# Reading a Nanobody Interface: an M67 Family Metallopeptidase as Target

The target is an M67 family metallopeptidase from *Candidatus* Bathyarchaeota archaeon, and the binder is a nanobody, a single antibody domain that makes contact mainly through three loops, CDR1, CDR2 and CDR3.

Target sequence: MYESWDTDFIVKMSLDQVNLLIEEARRKFPIEICGGLFGIINGKEVLVKKISFLRNVLASRELFEVDPEEFLAEFIKSEREGLQHIGFFHSHPGTTEPSKIDLKFMELWPGTIWLIISSLNRNIAAYRIVNGKLRLVYIRILHV

Starting binder sequence: EVQLVESGGGLVQAGGSLRLSCVASGITFGNYYLAWYRQPPGNERDWVATIIGPLKYYADSVKGRFTVSRDNAKNTLYLQMNSLEPEDTATYYCWDINRKIWGQGTLVTVSS

Backbone model:
């Protein structure tokens, strides 16, 4: 159970982006999808502009790790497009809560946004770790 | 305002070692996404190393000899340079990738 809501940041995503993530998570089930989120960070607002699916080097139904070389290539490409790395996403079969393993990976990237998609429940949640504490991040869906 | 200040340069004999530091201030969001570049005399700036979260990347010319690291509590990026060669002579710059800010540089001179 998450300790508190993050009051410092709001993640803004389009409905199309959310649907893309959910549908890909369902299509790839039971293999977890993962990837990077890139966009514009302006004060407390984080606008997702690009979703990049990355290879899960662990090839697991329960674990993920992004390929470091693929991530770097995408990071450089996004920088050329004027986009910053916002964070990551991955999918779970049922819950949108981070596992103990997920928390360990998230701690290597403090302050970044982590999006977890539920393949079976069609749910999505965002998190970040601040000062070693997990916080739930509000997602605002942009229509149009 | 974000500022980057490099230090640790100097004159060293070939085969020697130096550790460069880059202290960052004024950053309020996320990890520092930082890189080292160097500019040899009369040449363009060349990429040396990048640290993004826990991931570390190196130019081929420095792999195995240089190590990038970060101390988040001190907002400091390091470059440990071992087995230095005269070709490593350059002004070394710290670069904030997201904010596109350079430090002032620190000169490293490697003598034969």
């Amino acid at each position: 159970m998450y300790e508190s809501w993050d009051t410092d940041f709001i993640v803004k995503m389009s409905l199309d982006q959310v649907n893309l993530l959910i549908e890909e998570a369902r299509r790839k089930f039971p293999i977890e999808i993962c990837g990077g989120l890139f966009g514009i960070i302006n004060g407390k607002e984080v606008l997702v502009k690009k979703i990049s699916f990355l290879r899960n080097v662990l090839a697991s139904r329960e674990l993920f790790e992004v390929d470091p070389e693929e991530f770097l290539a995408e990071f450089i490409k996004s920088e050329r497009e004027g986009l910053q790395h916002i964070g990551f996403f991955h999918s779970h079969p049922g819950t949108t809560e981070p596992s103990k393993i997920d928390l360990k990976f998230m701690e290597l990237w403090p302050g970044t946004i982590w999006l977890i998609i539920s393949s079976l429940n069609r749910n999505i949640a965002a998190y970040r770790i601040v000062n070693g504490k997990l916080r739930l991040v509000y997602i605002r869906i942009l229509h149009v | 305002e974000v500022q980057l200040v490099e230090s640790g340069g100097g004159l060293v004999q070939a085969g020697g070692s130096l550790r460069l530091s880059c202290v960052a201030s004024g950053i309020t969001f996320g990890n520092y996404y930082l890189a080292w570049y160097r500019q040899p005399p009369g040449n363009e700036r060349d990429w040396v190393a990048t640290i993004i979260g826990p991931l570390k990347y190196y130019a081929d010319s420095v792999k195995g000899r240089f190590t990038v690291s970060r101390d988040n509590a001190k907002n400091t990026l390091y470059l440990q340079m071992n087995s230095l060669e005269p070709e490593d002579t350059a002004t070394y710059y710290c670069w904030d990738i997201n904010r596109k800010i350079w430090g002032q540089g620190t000169l490293v001179t490697v003598s034969s």

Residues were numbered sequentially along each chain, not by an antibody scheme. Structures and outcomes alike were computed, not measured: each substitution was judged by how favorably a structure prediction model rated the resulting interface.

## The site and the starting contacts

The target offered a largely greasy surface with a polar rim. Helical residues Pro68, Phe71, Leu72, Phe75 and Leu108 supplied much of the hydrophobic area, and Trp109 added a broad aromatic surface from a neighboring loop. Glu79, Gln84 and His85 brought charge and polarity.

In the starting model, CDR2 covered the greasy part. Binder Ile52 lay against target Phe71, Phe75 and Trp109; Pro54 met Leu108 and Trp109; Leu55 met Phe71 and Trp109. Tyr57 touched Pro68 and Leu72 and hydrogen-bonded to the backbone of Pro68. From CDR1, Phe29 reached Phe9 and Ile41, while Tyr33 sat against Phe75 and hydrogen-bonded to His85. From CDR3, Ile97 touched Phe75, Asn98 touched Gln84, and Lys100 formed a salt bridge with Glu79.

Each round below was compared with the best design so far, the parent.

## CDR2 and CDR3 across the helix

Round 1 combined I52L + N98Q. The variant's predicted binding to the target outperformed the parent's, so it became the new parent. Leu52 kept Phe71 and Phe75 but gave up Trp109. Gln98 held on to Gln84, added Phe75 and Glu79, and hydrogen-bonded to the backbone of His85. The longer amide side chain probably helped by reaching more of the target, though the pair was not separated.

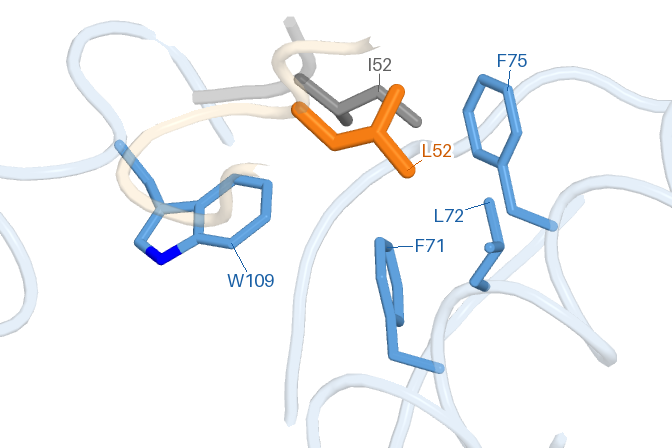
I52L in CDR2, with the old side chain in gray, the new one in orange and target residues Phe71, Leu72, Phe75 and Trp109 in blue. Each close-up shows one of several predicted models, with close polar atoms joined by dashes; the text goes by what most predictions agree on, which may be fewer bonds.

## CDR1 and the edge of CDR2

Round 2 combined N31P + Y33G. With both in place, modelled binding was far weaker than the parent's, and the parent stayed. Asn31 had made only slight contact with Trp109, Pro110 and Thr112, and Pro31 made none that lasted. Tyr33 had touched Phe75, His85 and Trp109 and hydrogen-bonded to His85; Gly33 has no side chain to do any of this. That loss is the likelier cause, although contacts from Phe29 to Phe9 and from Gln98 to Gln84 vanished too.

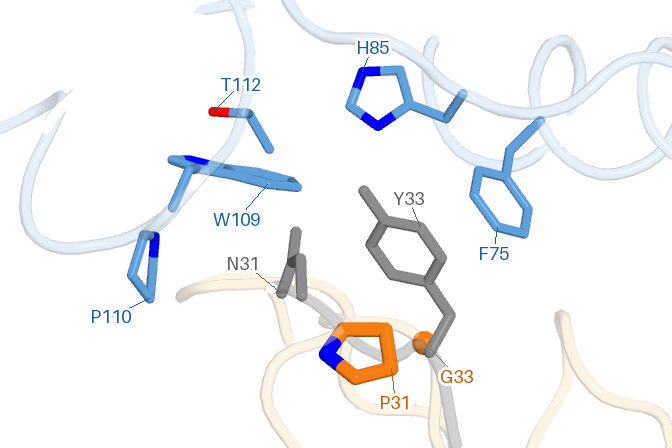
Y33G and N31P in CDR1, near target residues Phe75, His85, Trp109, Pro110 and Thr112.

Round 3 combined F29T + G53R. Predicted binding fell sharply, and the parent was kept. Phe29 had rested against Phe9 and Ile41, while Gly53 only grazed Leu108 and Trp109. The model did not settle on a placement for the variant, so its new contacts are unknown. A plausible reason is that Thr29 offers less greasy surface and Arg53 brings charge and bulk to a hydrophobic spot.

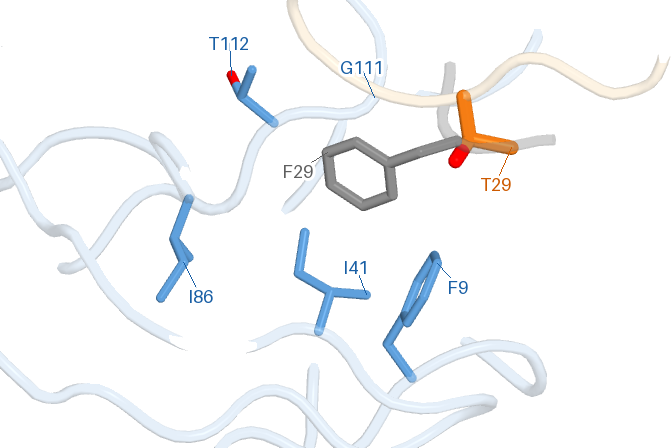
F29T, with the variant laid onto the earlier design's pose, near target residues Phe9, Ile41, Ile86, Gly111 and Thr112.

Round 4 combined F29Y + P54R. The resulting binder was expected to bind the target far less avidly than the parent, which was retained. Pro54 had lain against Leu108 and Trp109, a setting where a charged arginine is probably a poor replacement. Tyr29 keeps an aromatic ring but adds a hydroxyl. Again no reliable placement emerged, so the two effects cannot be told apart.

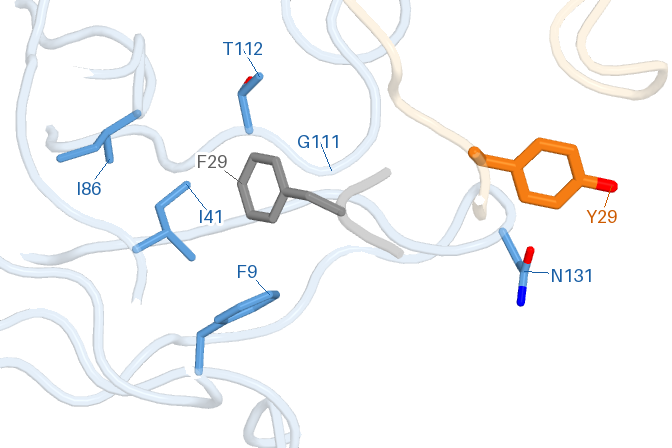
F29Y, with the variant laid onto the earlier design's pose, near target residues Phe9, Ile41, Ile86, Gly111, Thr112 and Asn131.

## The tip of CDR2

Round 5 combined G53L + L55V. In the model, this variant appeared to bind the target much less tightly, so nothing was carried forward. Leu55 had touched Pro68, Phe71 and Trp109. Valine is smaller and may cover them less well, while Leu53 adds bulk where there had been none. Both are inferences, because the variant's pose was not dependable.

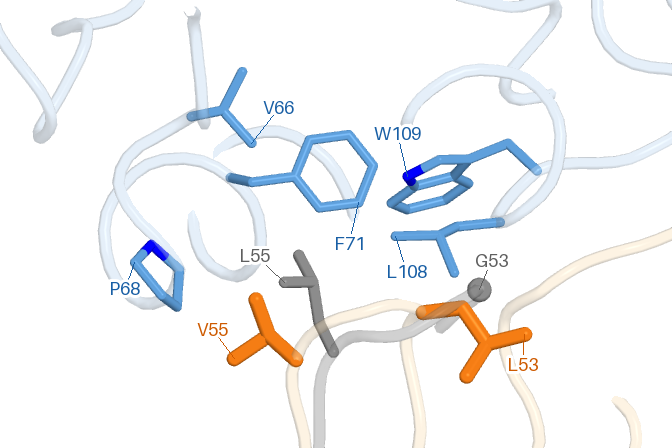
L55V and G53L, with the variant laid onto the earlier design's pose, near target residues Val66, Pro68, Phe71, Leu108 and Trp109.

Round 6 combined L55F + Y57F. The variant's predicted binding paralleled the parent's, and the parent stayed. Phe55 met the same Pro68, Phe71 and Trp109 as Leu55. Phe57 still touched Pro68 and Leu72 but, without the tyrosine hydroxyl, lost the hydrogen bond to the backbone of Pro68. Leu52 gained Leu72. Perhaps gains offset that loss; the pair alone cannot show it.

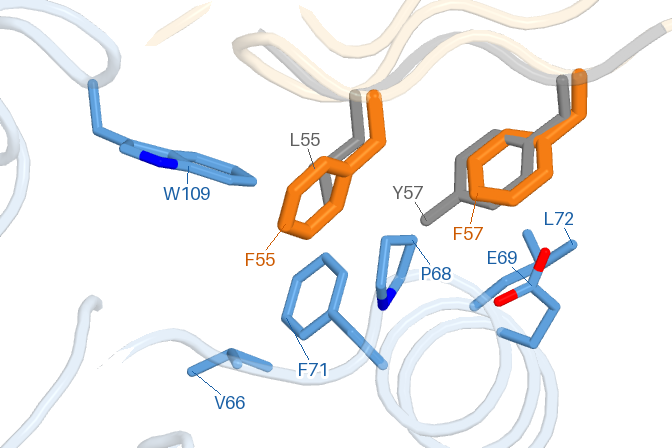
L55F and Y57F in CDR2, near target residues Val66, Pro68, Glu69, Phe71, Leu72 and Trp109.

## CDR1 paired with CDR2

Round 7 combined F29L + G53I. With these in place, computed binding was far weaker than the parent's, and the parent was unchanged. Leu29 is still hydrophobic, whereas Ile53 puts a branched side chain in place of glycine near Leu108 and Trp109. No trustworthy pose was produced, so the contacts cannot say which change mattered.

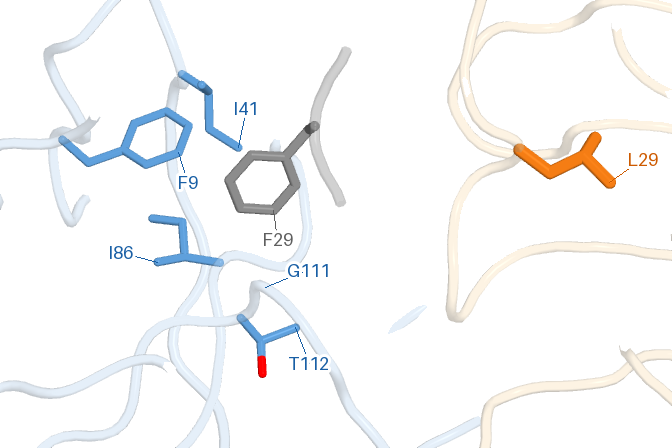
F29L, with the variant laid onto the earlier design's pose, near target residues Phe9, Ile41, Ile86, Gly111 and Thr112.

Round 8 combined F29L + Y33H. Predicted binding stayed level, and the parent was kept. Leu29 touched Phe9 and Ile41 as phenylalanine had. His33 kept Phe75, His85 and Trp109, along with the hydrogen bond to His85. Histidine is also aromatic and polar, which may be why it could stand in for tyrosine. Since F29L was tolerated here, G53I becomes the likelier culprit in round 7.

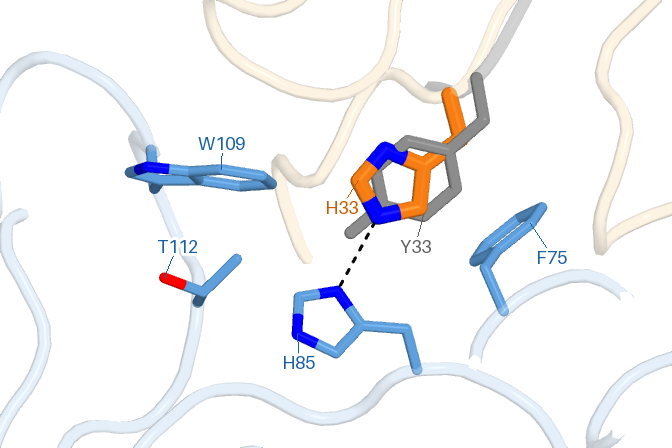
Y33H in CDR1, near target residues Phe75, His85, Trp109 and Thr112.

Round 9 combined Y33K + Y57R. This binder was expected to bind the target less avidly than the parent, which remained in place. Lys33 kept Phe75 and the hydrogen bond to His85 but lost Trp109. Arg57 touched only Leu72, losing Pro68 and the hydrogen bond to its backbone. Phe29 picked up Thr112, and Leu52 let go of Phe71. Replacing two aromatic rings with flexible charged chains probably suited this greasy surface poorly.

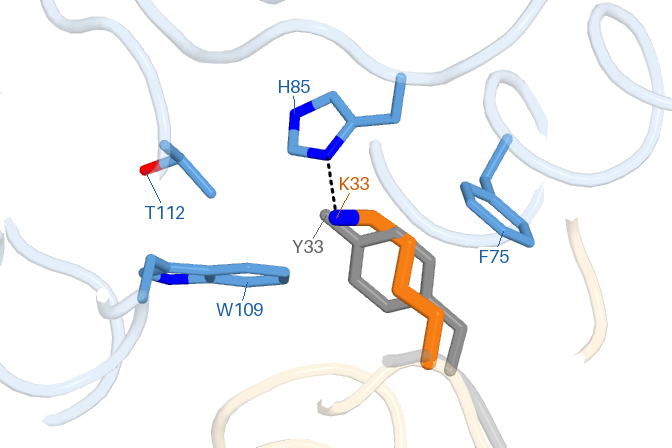
Y33K in CDR1, near target residues Phe75, His85, Trp109 and Thr112.

Round 10 combined Y33H + Y57R. The variant appeared, by prediction, to bind the target much less tightly, and the parent stood. His33 again reproduced every contact of Tyr33. Arg57 gained a salt bridge with Glu69 and kept Leu72, but lost Pro68 and its backbone hydrogen bond. Because Y33H had been tolerated in round 8, suspicion falls on Y57R: the new salt bridge apparently did not repay what tyrosine had provided.

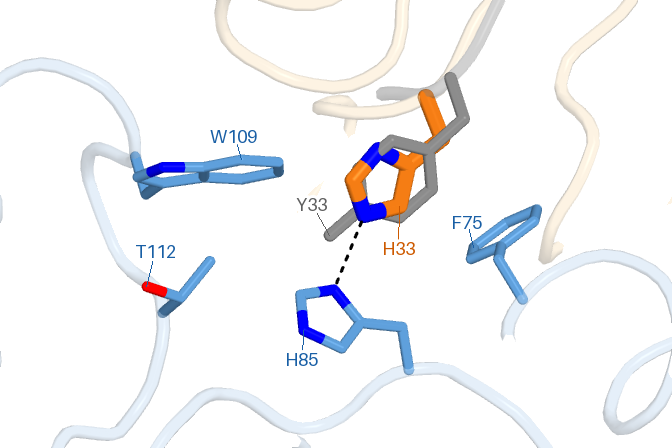
Y33H in CDR1, here combined with Y57R, near target residues Phe75, His85, Trp109 and Thr112.

Round 11 combined Y32L + L55F. The variant's modelled binding outperformed the parent's, and it became the new parent. Neither Tyr32 nor Leu32 held a steady target contact, and Phe55 touched the same three residues as Leu55. The gains lay elsewhere: Asn31 hydrogen-bonded to the backbone of His85, Leu52 met Trp109, and binder Asn72 met Pro110. An aromatic ring at 55 plausibly suits Phe71 and Trp109, but the credit cannot be divided.

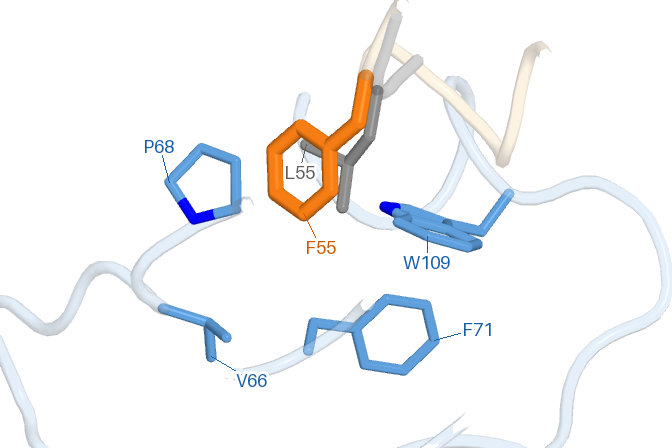
L55F in CDR2, near target residues Val66, Pro68, Phe71 and Trp109.

## CDR3 position 97 and its CDR2 neighbors

Round 12 combined L52I + I97R. With both present, binding was predicted to be weaker than the parent's, so the parent stayed. Ile52 kept Phe71, Phe75 and Trp109. Arg97 kept Phe75 and Glu79 and added a salt bridge with Glu79. Yet Asn31 lost its hydrogen bond to the backbone of His85, Asn72 lost Pro110, and Gln98 lost Phe75. Those losses may have outweighed the added charge pairing.

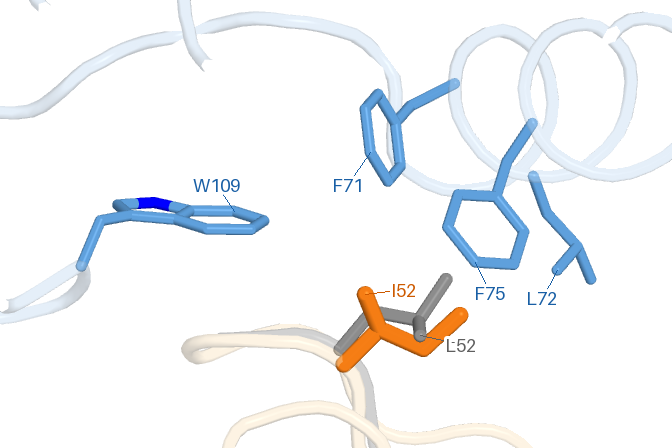
L52I in CDR2, near target residues Phe71, Leu72, Phe75 and Trp109.

Round 13 combined G53V + I97M. Computed binding fell steeply, and the parent was retained. Val53 touched Leu108, and its backbone hydrogen-bonded to Trp109. Met97 kept Phe75 but lost Glu79; Leu52 gained Leu72, while Asn31 lost its hydrogen bond to the backbone of His85. These modest exchanges do not account for so large a drop.

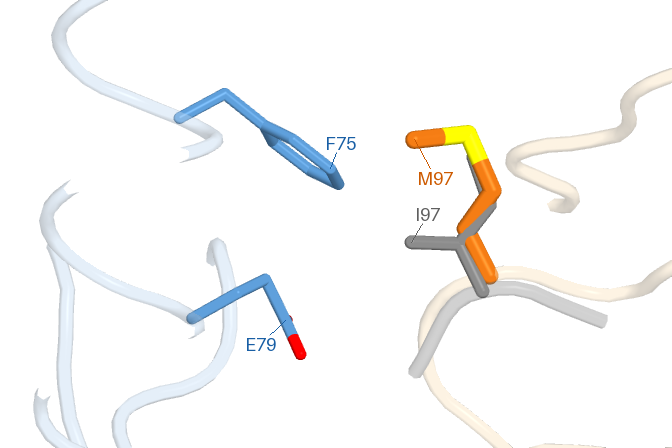
I97M in CDR3, near target residues Phe75 and Glu79.

## CDR1 positions 29 and 34

Round 14 combined F29D + L34M. The binder was expected to bind the target more avidly than the parent, and it became the new parent. Phe29, by then touching only Gly43, gave way to an aspartate with no steady contact; position 34 had none before or after. Leu32 gained Trp109 and Pro110. Against that, Asn31 lost Thr112 and its hydrogen bond to the backbone of His85, and Leu52 lost Trp109. The contacts do not clearly explain the improvement.

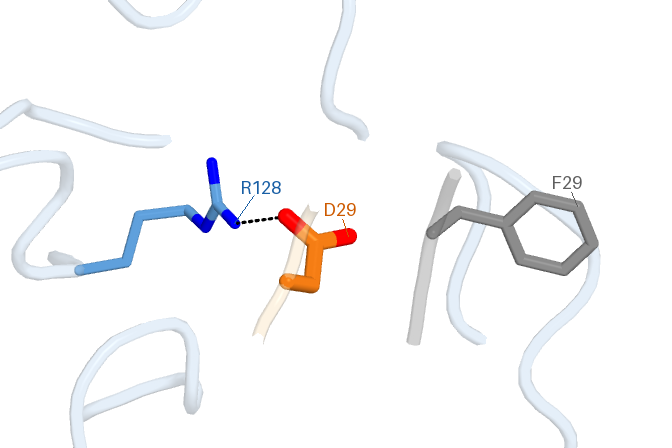
F29D in CDR1, with the old binder laid onto the new pose, near target residue Arg128.

## The CDR2 core

Round 15 combined D29S + L52D. The variant appeared in the model to bind the target far less tightly, and the parent remained. Leu52 had rested against Phe71, Leu72 and Phe75. A negative charge in that greasy setting is the probable problem, since position 29 had no steady contact to lose. The pose was too uncertain to confirm this.

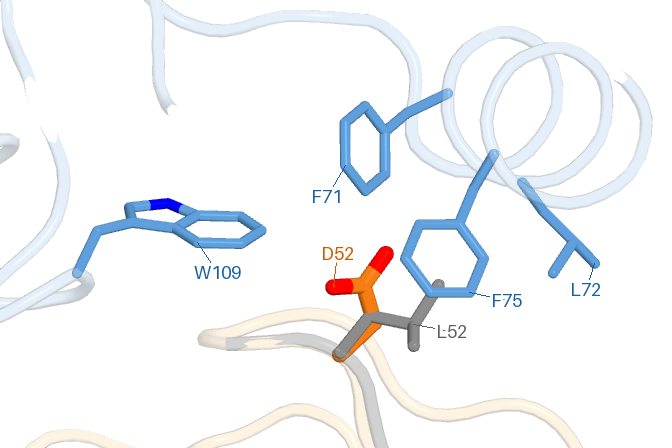
L52D, with the variant laid onto the earlier design's pose, near target residues Phe71, Leu72, Phe75 and Trp109.

Round 16 combined F55I + Y57N. The variant's predicted binding underperformed the parent's by a wide margin, and the parent was kept. Ile55 still touched Pro68, Phe71 and Trp109, though without an aromatic ring. Asn57 kept Leu72 but lost Pro68 and the hydrogen bond to its backbone. The smaller, non-aromatic asparagine probably contributed, but the two changes were not separated.

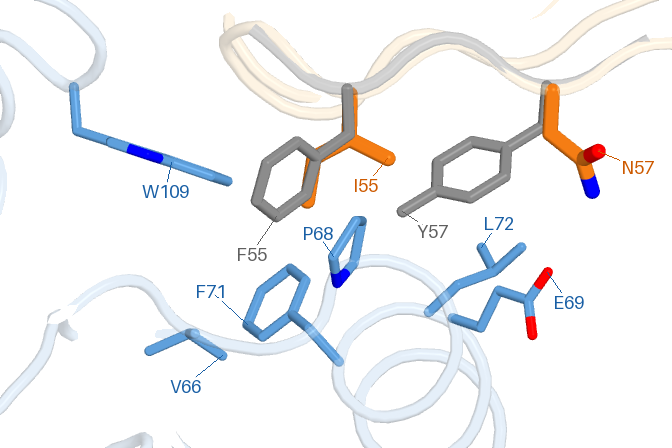
F55I and Y57N in CDR2, near target residues Val66, Pro68, Glu69, Phe71, Leu72 and Trp109.

## The final interface

The best design overall was the one from round 14, carrying I52L + N98Q + Y32L + L55F + F29D + L34M. It was predicted to bind far better than the starting design.

Final binder sequence: EVQLVESGGGLVQAGGSLRLSCVASGITDGNLYMAWYRQPPGNERDWVATILGPFKYYADSVKGRFTVSRDNAKNTLYLQMNSLEPEDTATYYCWDIQRKIWGQGTLVTVSS

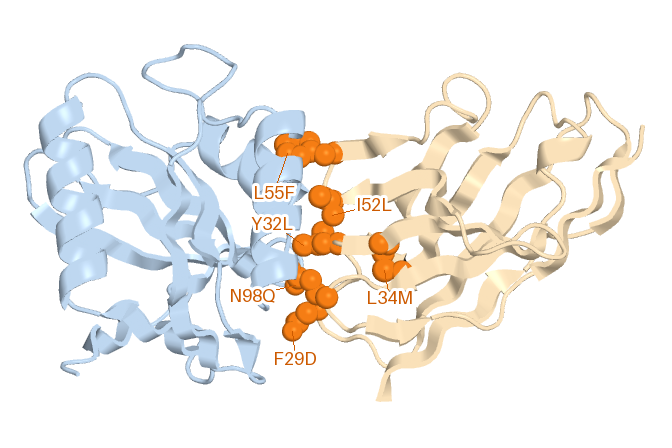
The whole final complex, with the target in pale blue, the binder in pale orange and the side chains that differ from the start as orange spheres.

## What this target wants from a binder

The predictions favor a hydrophobic CDR2 set against the target's helix and Trp109. Position 52 wants a greasy side chain: leucine served well, isoleucine kept similar contacts, and aspartate came with a large loss. Position 55 also wants a hydrophobic residue, with phenylalanine present in the best design. At 57, tyrosine looks the safest choice, joining contact with Pro68 and Leu72 to a hydrogen bond with the Pro68 backbone. Phenylalanine was tolerated alongside L55F, whereas arginine and asparagine appeared only in weaker variants.

Position 53 is best left as glycine. Arginine, leucine, isoleucine and valine each accompanied a large loss, though always with a second substitution. Pro54 suits Leu108 and Trp109, and its one replacement, arginine, also arrived in a failing pair.

In CDR1, position 33 favors an aromatic side chain that can hydrogen-bond to His85. Tyrosine and histidine both fit; lysine and glycine came with losses. Position 29 is harder to read: leucine was tolerated and aspartate belongs to the best design, without a contact that explains it.

In CDR3, Ile97 serves Phe75 and Glu79, and neither arginine nor methionine improved on it in combination. Gln98 reaches Phe75, Gln84 and the His85 backbone. Lys100 pairs with Glu79 and was never varied, so its importance is presumed, not tested.

The broader lesson is that a new salt bridge or an unchanged contact list did not guarantee a better prediction. Above all, the predictions favor keeping the greasy core greasy, avoiding charge there, and keeping position 53 small.